Client: The target is a Corallococcus phage neck terminator protein: MDTGAVQAALLAWVQEGTGVLCALVPQNGLVQPAGAAYATLRLTTLRPSGGAVLTQEVDMARPGEEVEVTASSLVEVVAAVQVFEDLPKGVARALAVERLARARQRLELPGVLGRLAQAGLGLLDAGVVLDITGVAGVAWQSRASLEVRLYAVESAAERTTFIETVGVSTPLQR
The starting minibinder is: GKLRIDRPPRESDDDGDLIYIVNVYLKDDGEYTFLARFIFDDPKDPDDPAFADLRDLLESLGVSESIIEQILEVIRQ

The two are predicted to dock like this:
Amino acid sequence: MDTGAVQAALLAWVQEGTGVLCALVPQNGLVQPAGAAYATLRLTTLRPSGGAVLTQEVDMARPGEEVEVTASSLVEVVAAVQVFEDLPKGVARALAVERLARARQRLELPGVLGRLAQAGLGLLDAGVVLDITGVAGVAWQSRASLEVRLYAVESAAERTTFIETVGVSTPLQR
Amino acid sequence: GKLRIDRPPRESDDDGDLIYIVNVYLKDDGEYTFLARFIFDDPKDPDDPAFADLRDLLESLGVSESIIEQILEVIRQ
């Protein structure tokens, strides 16, 4: 799994869908973006303990050369997205919910899924957008949250050299 | 074509003993054809009957003896 590509692809999805800047969290020295609205993205990787698929491949055109051995594991990536938006005086709308709902709906688009797939991510499940509106300082702030479950494959490969040419004798000597 | 031998993640039976499954496919023109499945009751036992059965399949497909031994050795790990 290319962690940088995963982060970049998910940030792009959130920013394009919500229309606001998105910051990865946690990070040291993070300053809340200036302005009325922003998003945060937190990634968690869950690695199951059940081991890997062990794959061996033999090219039947060259069966005496080597075996490629690959160990592959499925990992789950949980993307926790939050959107925060200050409520203007007299406005009683779920502004952050509206932004995050648009981003969530875009996960139905083949182009969005294709860009996630280029980073090695498949979509398992898009959760429900929750209204988590609360007080920020002395005013109400519109807030929304969404968890998206994705999967990626982690793999490592090696090539095994054969020793069949060492100690082999000709079986027929006439 | 390419011969592919997969061992999915190992499982435990009801008694906590390790078991695992080995699947064999033939890849031709980008498509995989399932050939056979072998279940190992004790993959650490070199006398597990599944080893002989897998060897017989690989021999019938024309795999060289040295490559067969390598394939079986990786499975035993």

Consultant: All structures and effects on binding here are computed predictions, not measurements.

Client: Binder strand residue D6 touches target V53 and hydrogen-bonds to T55, while R7 pairs its backbone with target L54. Do D6→L and R7→Y reduce predicted binding?

Consultant: Yes, they reduce it. No reliable pose emerges, so neither swap can be singled out. The starting design remains the parent sequence.

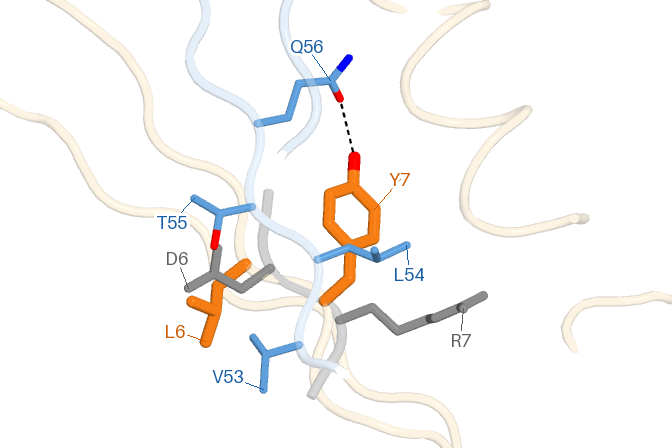
D6→L and R7→Y by target V53, L54, T55 and Q56, with old side chains gray, new ones orange and target residues blue. Each close-up shows one of several predicted models, with close polar atoms joined by dashes; the discussion ignores those that don't recur across predictions.

Client: Binder R4 lies against target T55 and E57, and L61 grazes target M60. With R4→Y and L61→F, is modelled binding tighter or looser?

Consultant: Looser, again without a dependable pose. Removing a positive charge beside target E57 may contribute.

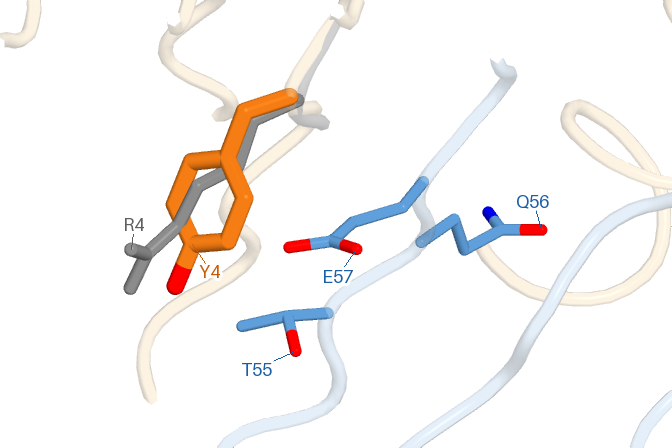
R4→Y by target T55, Q56 and E57.

Client: Binder G1 shares a backbone hydrogen bond with target M60, and P8 brushes target A52 and V53. How do G1→S and P8→V affect the computed favourability of binding?

Consultant: It goes up, and this mutant becomes the parent sequence. S1 keeps the bond, V8 rests on target V53, and binder K2 reaches target V58 and D59. Valine suits a strand better than proline, which may help, though the swaps come together.

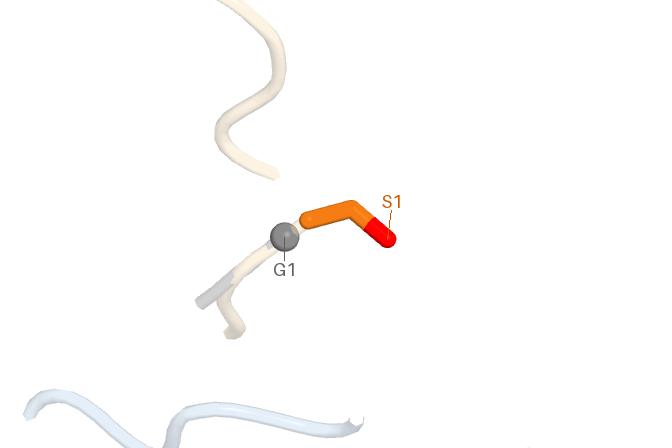
G1→S, with no target residue close enough to draw.

Client: Binder L61 skims target M60, and helix residue I71 contacts target Q56 and V58. Do L61→M and I71→Y weaken predicted binding?

Consultant: Yes, so the parent sequence stays. Y71 hydrogen-bonds to the backbone of target V58 but leaves Q56, and binder Q70 loses target V67 and T160. The ring may be too bulky here.

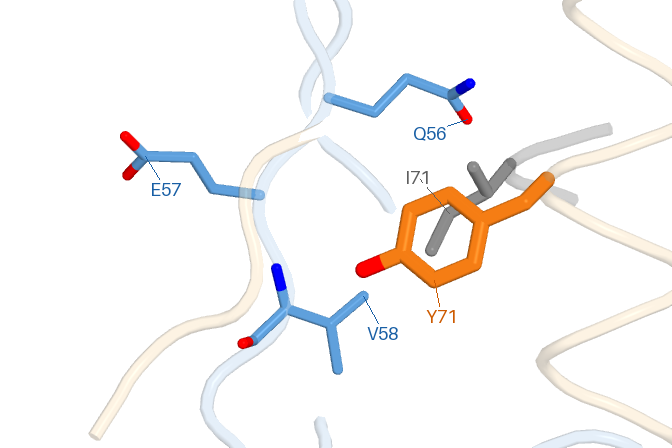
I71→Y by target Q56, E57 and V58.

Client: Binder D13, in a loop, and I21, in the second strand, have no steady target contacts. Is the mutant with D13→P and I21→V expected to bind more tightly or loosely?

Consultant: Neither; it binds about as well, probably because both stay off the interface. Neither swap is kept.

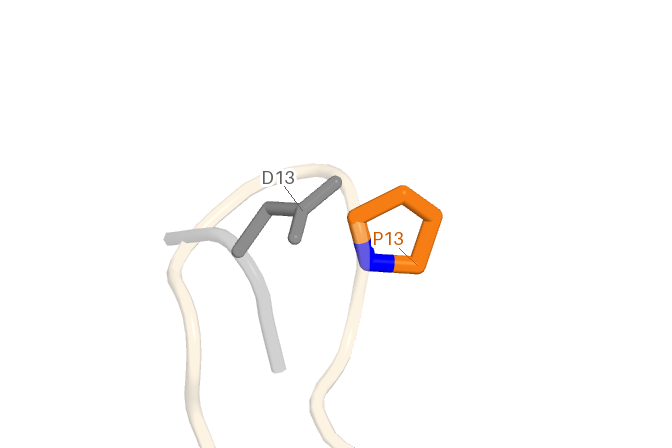
D13→P, with the old binder overlaid on the new pose and no target residue close enough to draw.

Client: Binder D6 contacts target V53 and T55, and helix residue Q70 lies on target V67 and T160. What do D6→L and Q70→S do to computed favourability?

Consultant: It rises sharply, making this the parent sequence. The pose shifts: L6 nestles against target V53 and Y151, binder V8 gains target L124 and Y151, and binder R4 forms a salt bridge with target E57. S70 only grazes target Q56. Leucine plausibly suits this hydrophobic patch, but its earlier showing with R7→Y suggests that context matters.

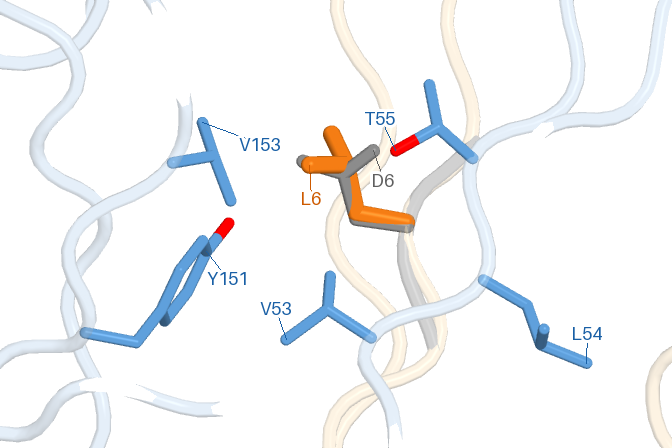
D6→L by target V53, T55 and Y151, with the old binder overlaid on the new pose.

Client: Binder L6 now sits on target V53 and Y151, and helix residue V74 on target Q56 and V69. Do L6→D and V74→T reduce predicted binding?

Consultant: Yes, greatly, so both are dropped. D6 hydrogen-bonds to target T55, and T74 loses target V69. The pose moves, breaking binder R4's salt bridge and V8's contacts with target L124 and Y151. Aspartate probably cannot hold the hydrophobic patch together.

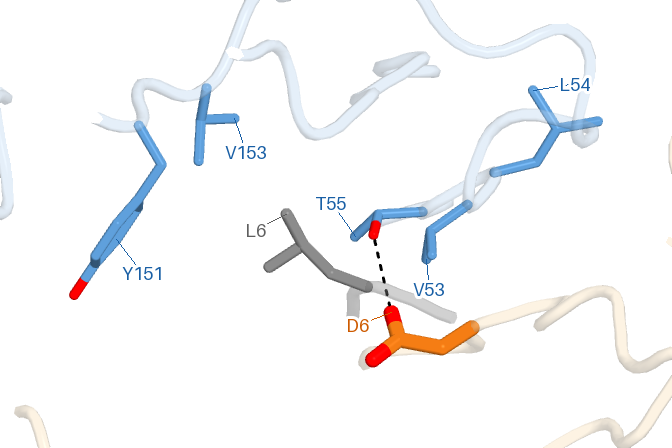
L6→D by target V53, T55 and Y151.

Client: Binder R10 forms a salt bridge with target D125, despite target R149 nearby, and V74 touches target Q56 and V69. With R10→S and V74→T, is modelled binding tighter or looser?

Consultant: Much looser. S10 has no steady contact, T74 keeps only target Q56, and in the shifted pose binder L6 leaves target V53 and Y151. The salt bridge may anchor this end of the strand.

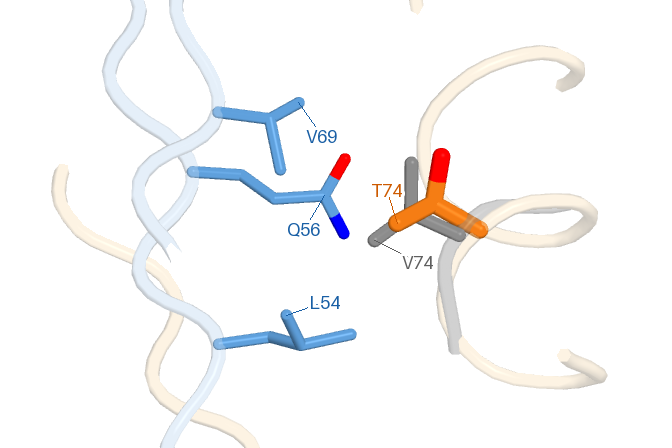
V74→T by target L54, Q56 and V69, with the old binder overlaid on the new pose.

Client: Binder I5 pairs its backbone with target Q56, and R10 bridges to target D125. How do I5→V and R10→S affect computed favourability?

Consultant: It falls steeply. V5 preserves the backbone bond, while S10 again loses the bridge, making that swap the likelier cause.

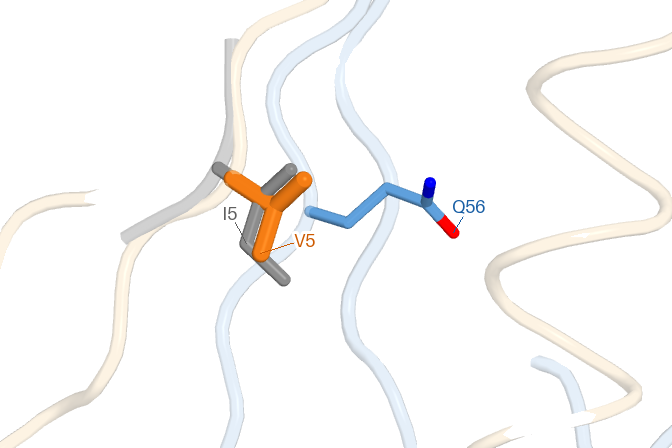
I5→V by target Q56, with the old binder overlaid on the new pose.

Client: Binder L3 pairs with target V58 and leans on M60, while loop residue G62 brushes target P63. Do L3→M and G62→L weaken predicted binding?

Consultant: Yes, considerably. M3 keeps both contacts and L62 has no steady ones, which hardly explains the drop. The loop may need glycine's flexibility.

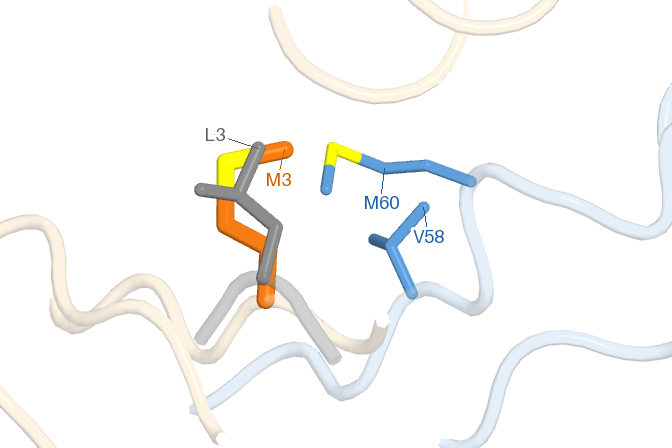
L3→M by target V58 and M60, with the old binder overlaid on the new pose.

Client: Binder R4 touches target T55 and bridges to E57, and F34, in the third strand, rests on target P110 and L113. Should R4→Y with F34→Y bind more tightly or loosely?

Consultant: More loosely, by prediction. Y34 keeps its contacts, while Y4 trades the salt bridge for a hydrogen bond to target E57, possibly a weaker substitute.

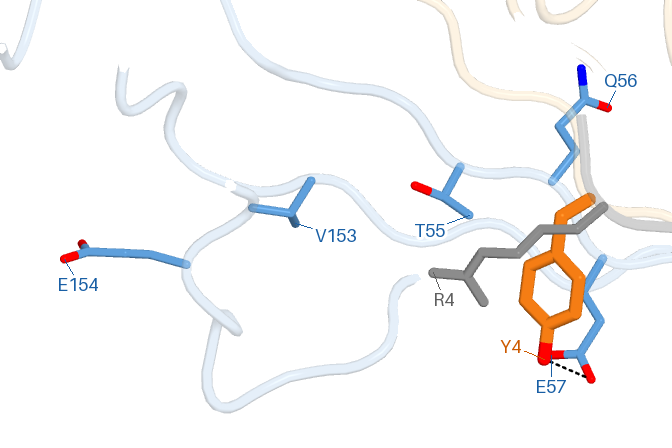
R4→Y by target T55, Q56 and E57.

Client: Binder I5 pairs with target Q56, and V74 touches target Q56 and V69. How do I5→V and V74→T together affect computed favourability?

Consultant: It is essentially unaffected, and the parent sequence stays. V5 keeps its bond, and T74 loses target V69 but hydrogen-bonds to Q56. This tolerance points to L6→D and R10→S as the costly partners earlier.

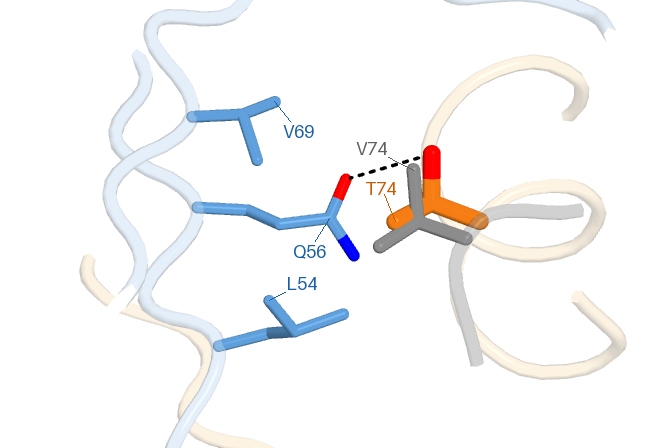
V74→T by target L54, Q56 and V69.

Client: Binder L6 covers target V53 and Y151, and R10 bridges to target D125. Do L6→D and R10→H reduce predicted binding?

Consultant: Yes, severely. D6 bonds to target T55, H10 finds no steady partner, and the pose shifts, pulling binder V8 off target L124 and Y151. Histidine, short and mostly uncharged, probably cannot replace arginine, though either swap could be responsible.

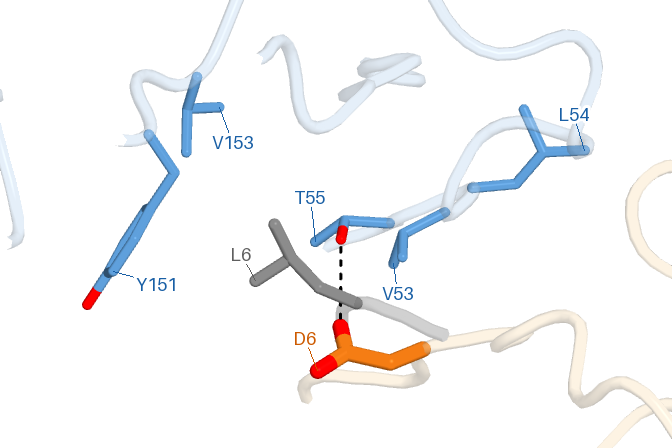
L6→D by target V53, T55 and Y151.

Client: Binder R10 pairs with target D125, and G62 grazes target P63. With R10→K and G62→I, is modelled binding tighter or looser?

Consultant: Far looser. K10 makes no steady contact, I62 skims target M60, and binder L6 and V8 slip off target Y151 as the pose moves. Arginine's reach and forked tip may matter beyond its charge, but the loop also loses its glycine.

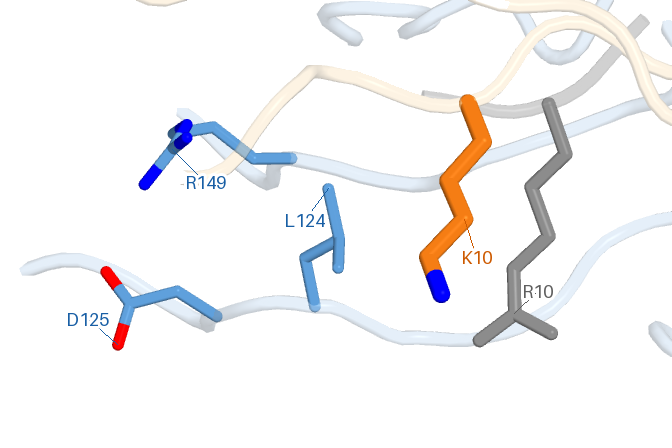
R10→K by target L124, D125 and R149.

Client: In this parent sequence, binder I21 touches target L124, and S70 brushes target Q56. What do I21→V and S70→R do to computed favourability?

Consultant: It drops sharply. V21 loses target L124, R70 only skims its target neighbours, and binder G30 and Y32 lose contacts with the target helix at G114, A117 and Q118. Shortening residue 21 may matter now that it lies in the interface, or the bulky arginine may interfere.

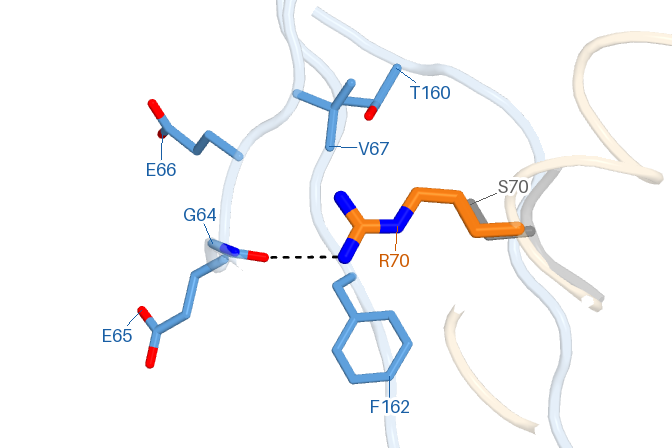
S70→R by target V67, T160 and F162, with the old binder overlaid on the new pose.

Client: Binder K2 lightly touches target E57 through M60, and R4 bridges to target E57. Do K2→Q and R4→K weaken predicted binding?

Consultant: Yes, greatly, and no reliable pose remains. Lysine may not reproduce arginine's hold on target E57, and the strand also loses a charge near target D59, but the cause is uncertain.

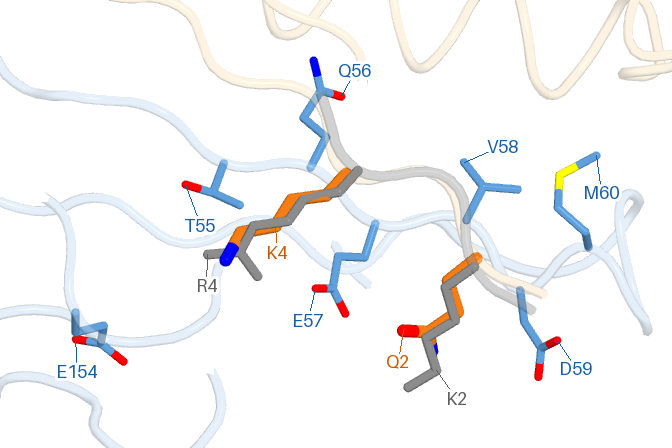
K2→Q and R4→K by target T55 through M60, with the mutant overlaid on the parent sequence's pose.

Client: Binder V8 sits against target V53, L124 and Y151, and V74 against target Q56 and V69. Is the mutant with V8→I and V74→E expected to bind more tightly or loosely?

Consultant: Neither; it binds about as well and is not kept. I8 retains all three contacts, and E74 keeps only target Q56. The patch seems to accept either branched side chain, and position 74 appears permissive.

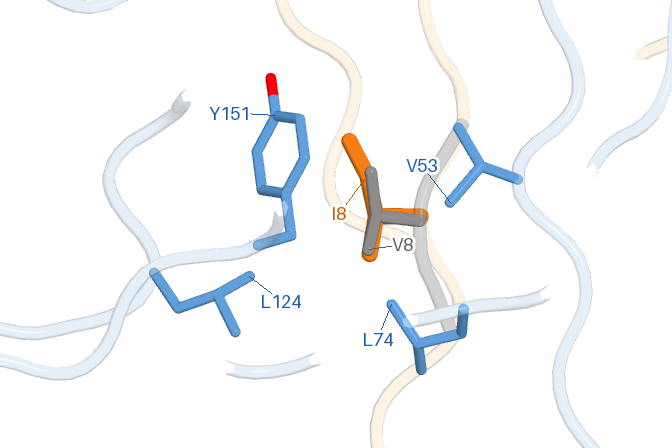
V8→I by target V53, L74, L124 and Y151.

Client: Which design comes out best?

Consultant: The one carrying G1→S, D6→L, P8→V and Q70→S, predicted to bind far better than the start: SKLRILRVPRESDDDGDLIYIVNVYLKDDGEYTFLARFIFDDPKDPDDPAFADLRDLLESLGVSESIIESILEVIRQ

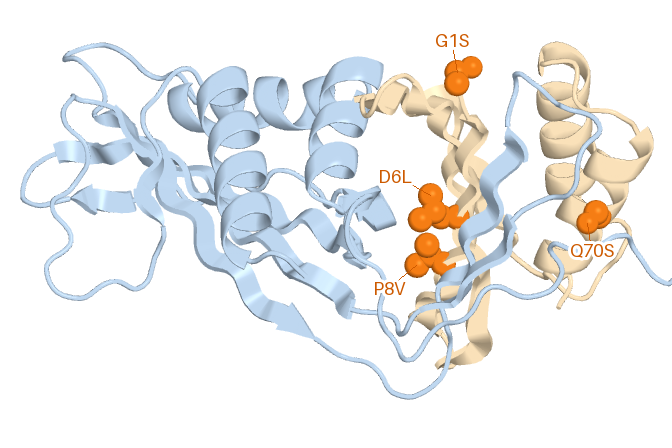
The final complex, with the target pale blue, the binder pale orange and side chains differing from the start as orange spheres.

Client: What does this target want from a binder?

Consultant: The predictions favor a binder strand whose residues 1, 3, 5 and 7 pair backbones with target M60, V58, Q56 and L54. Along it, they favor leucine at 6 and valine or isoleucine at 8 on the patch formed by target V53, L124 and Y151, flanked by arginines at 4 and 10 for target E57 and D125. Binder I21 adds to that patch, aromatic Y32 and F34 cover the target helix, and I71 holds target Q56. The preferred design has a small serine at 70, while 74 tolerates polar residues.

They disfavor aspartate at 6 and replacing either arginine, even with lysine. Bulky residues at 62, 70 and 71 also look risky, though every swap came paired with another, so individual effects remain inferences.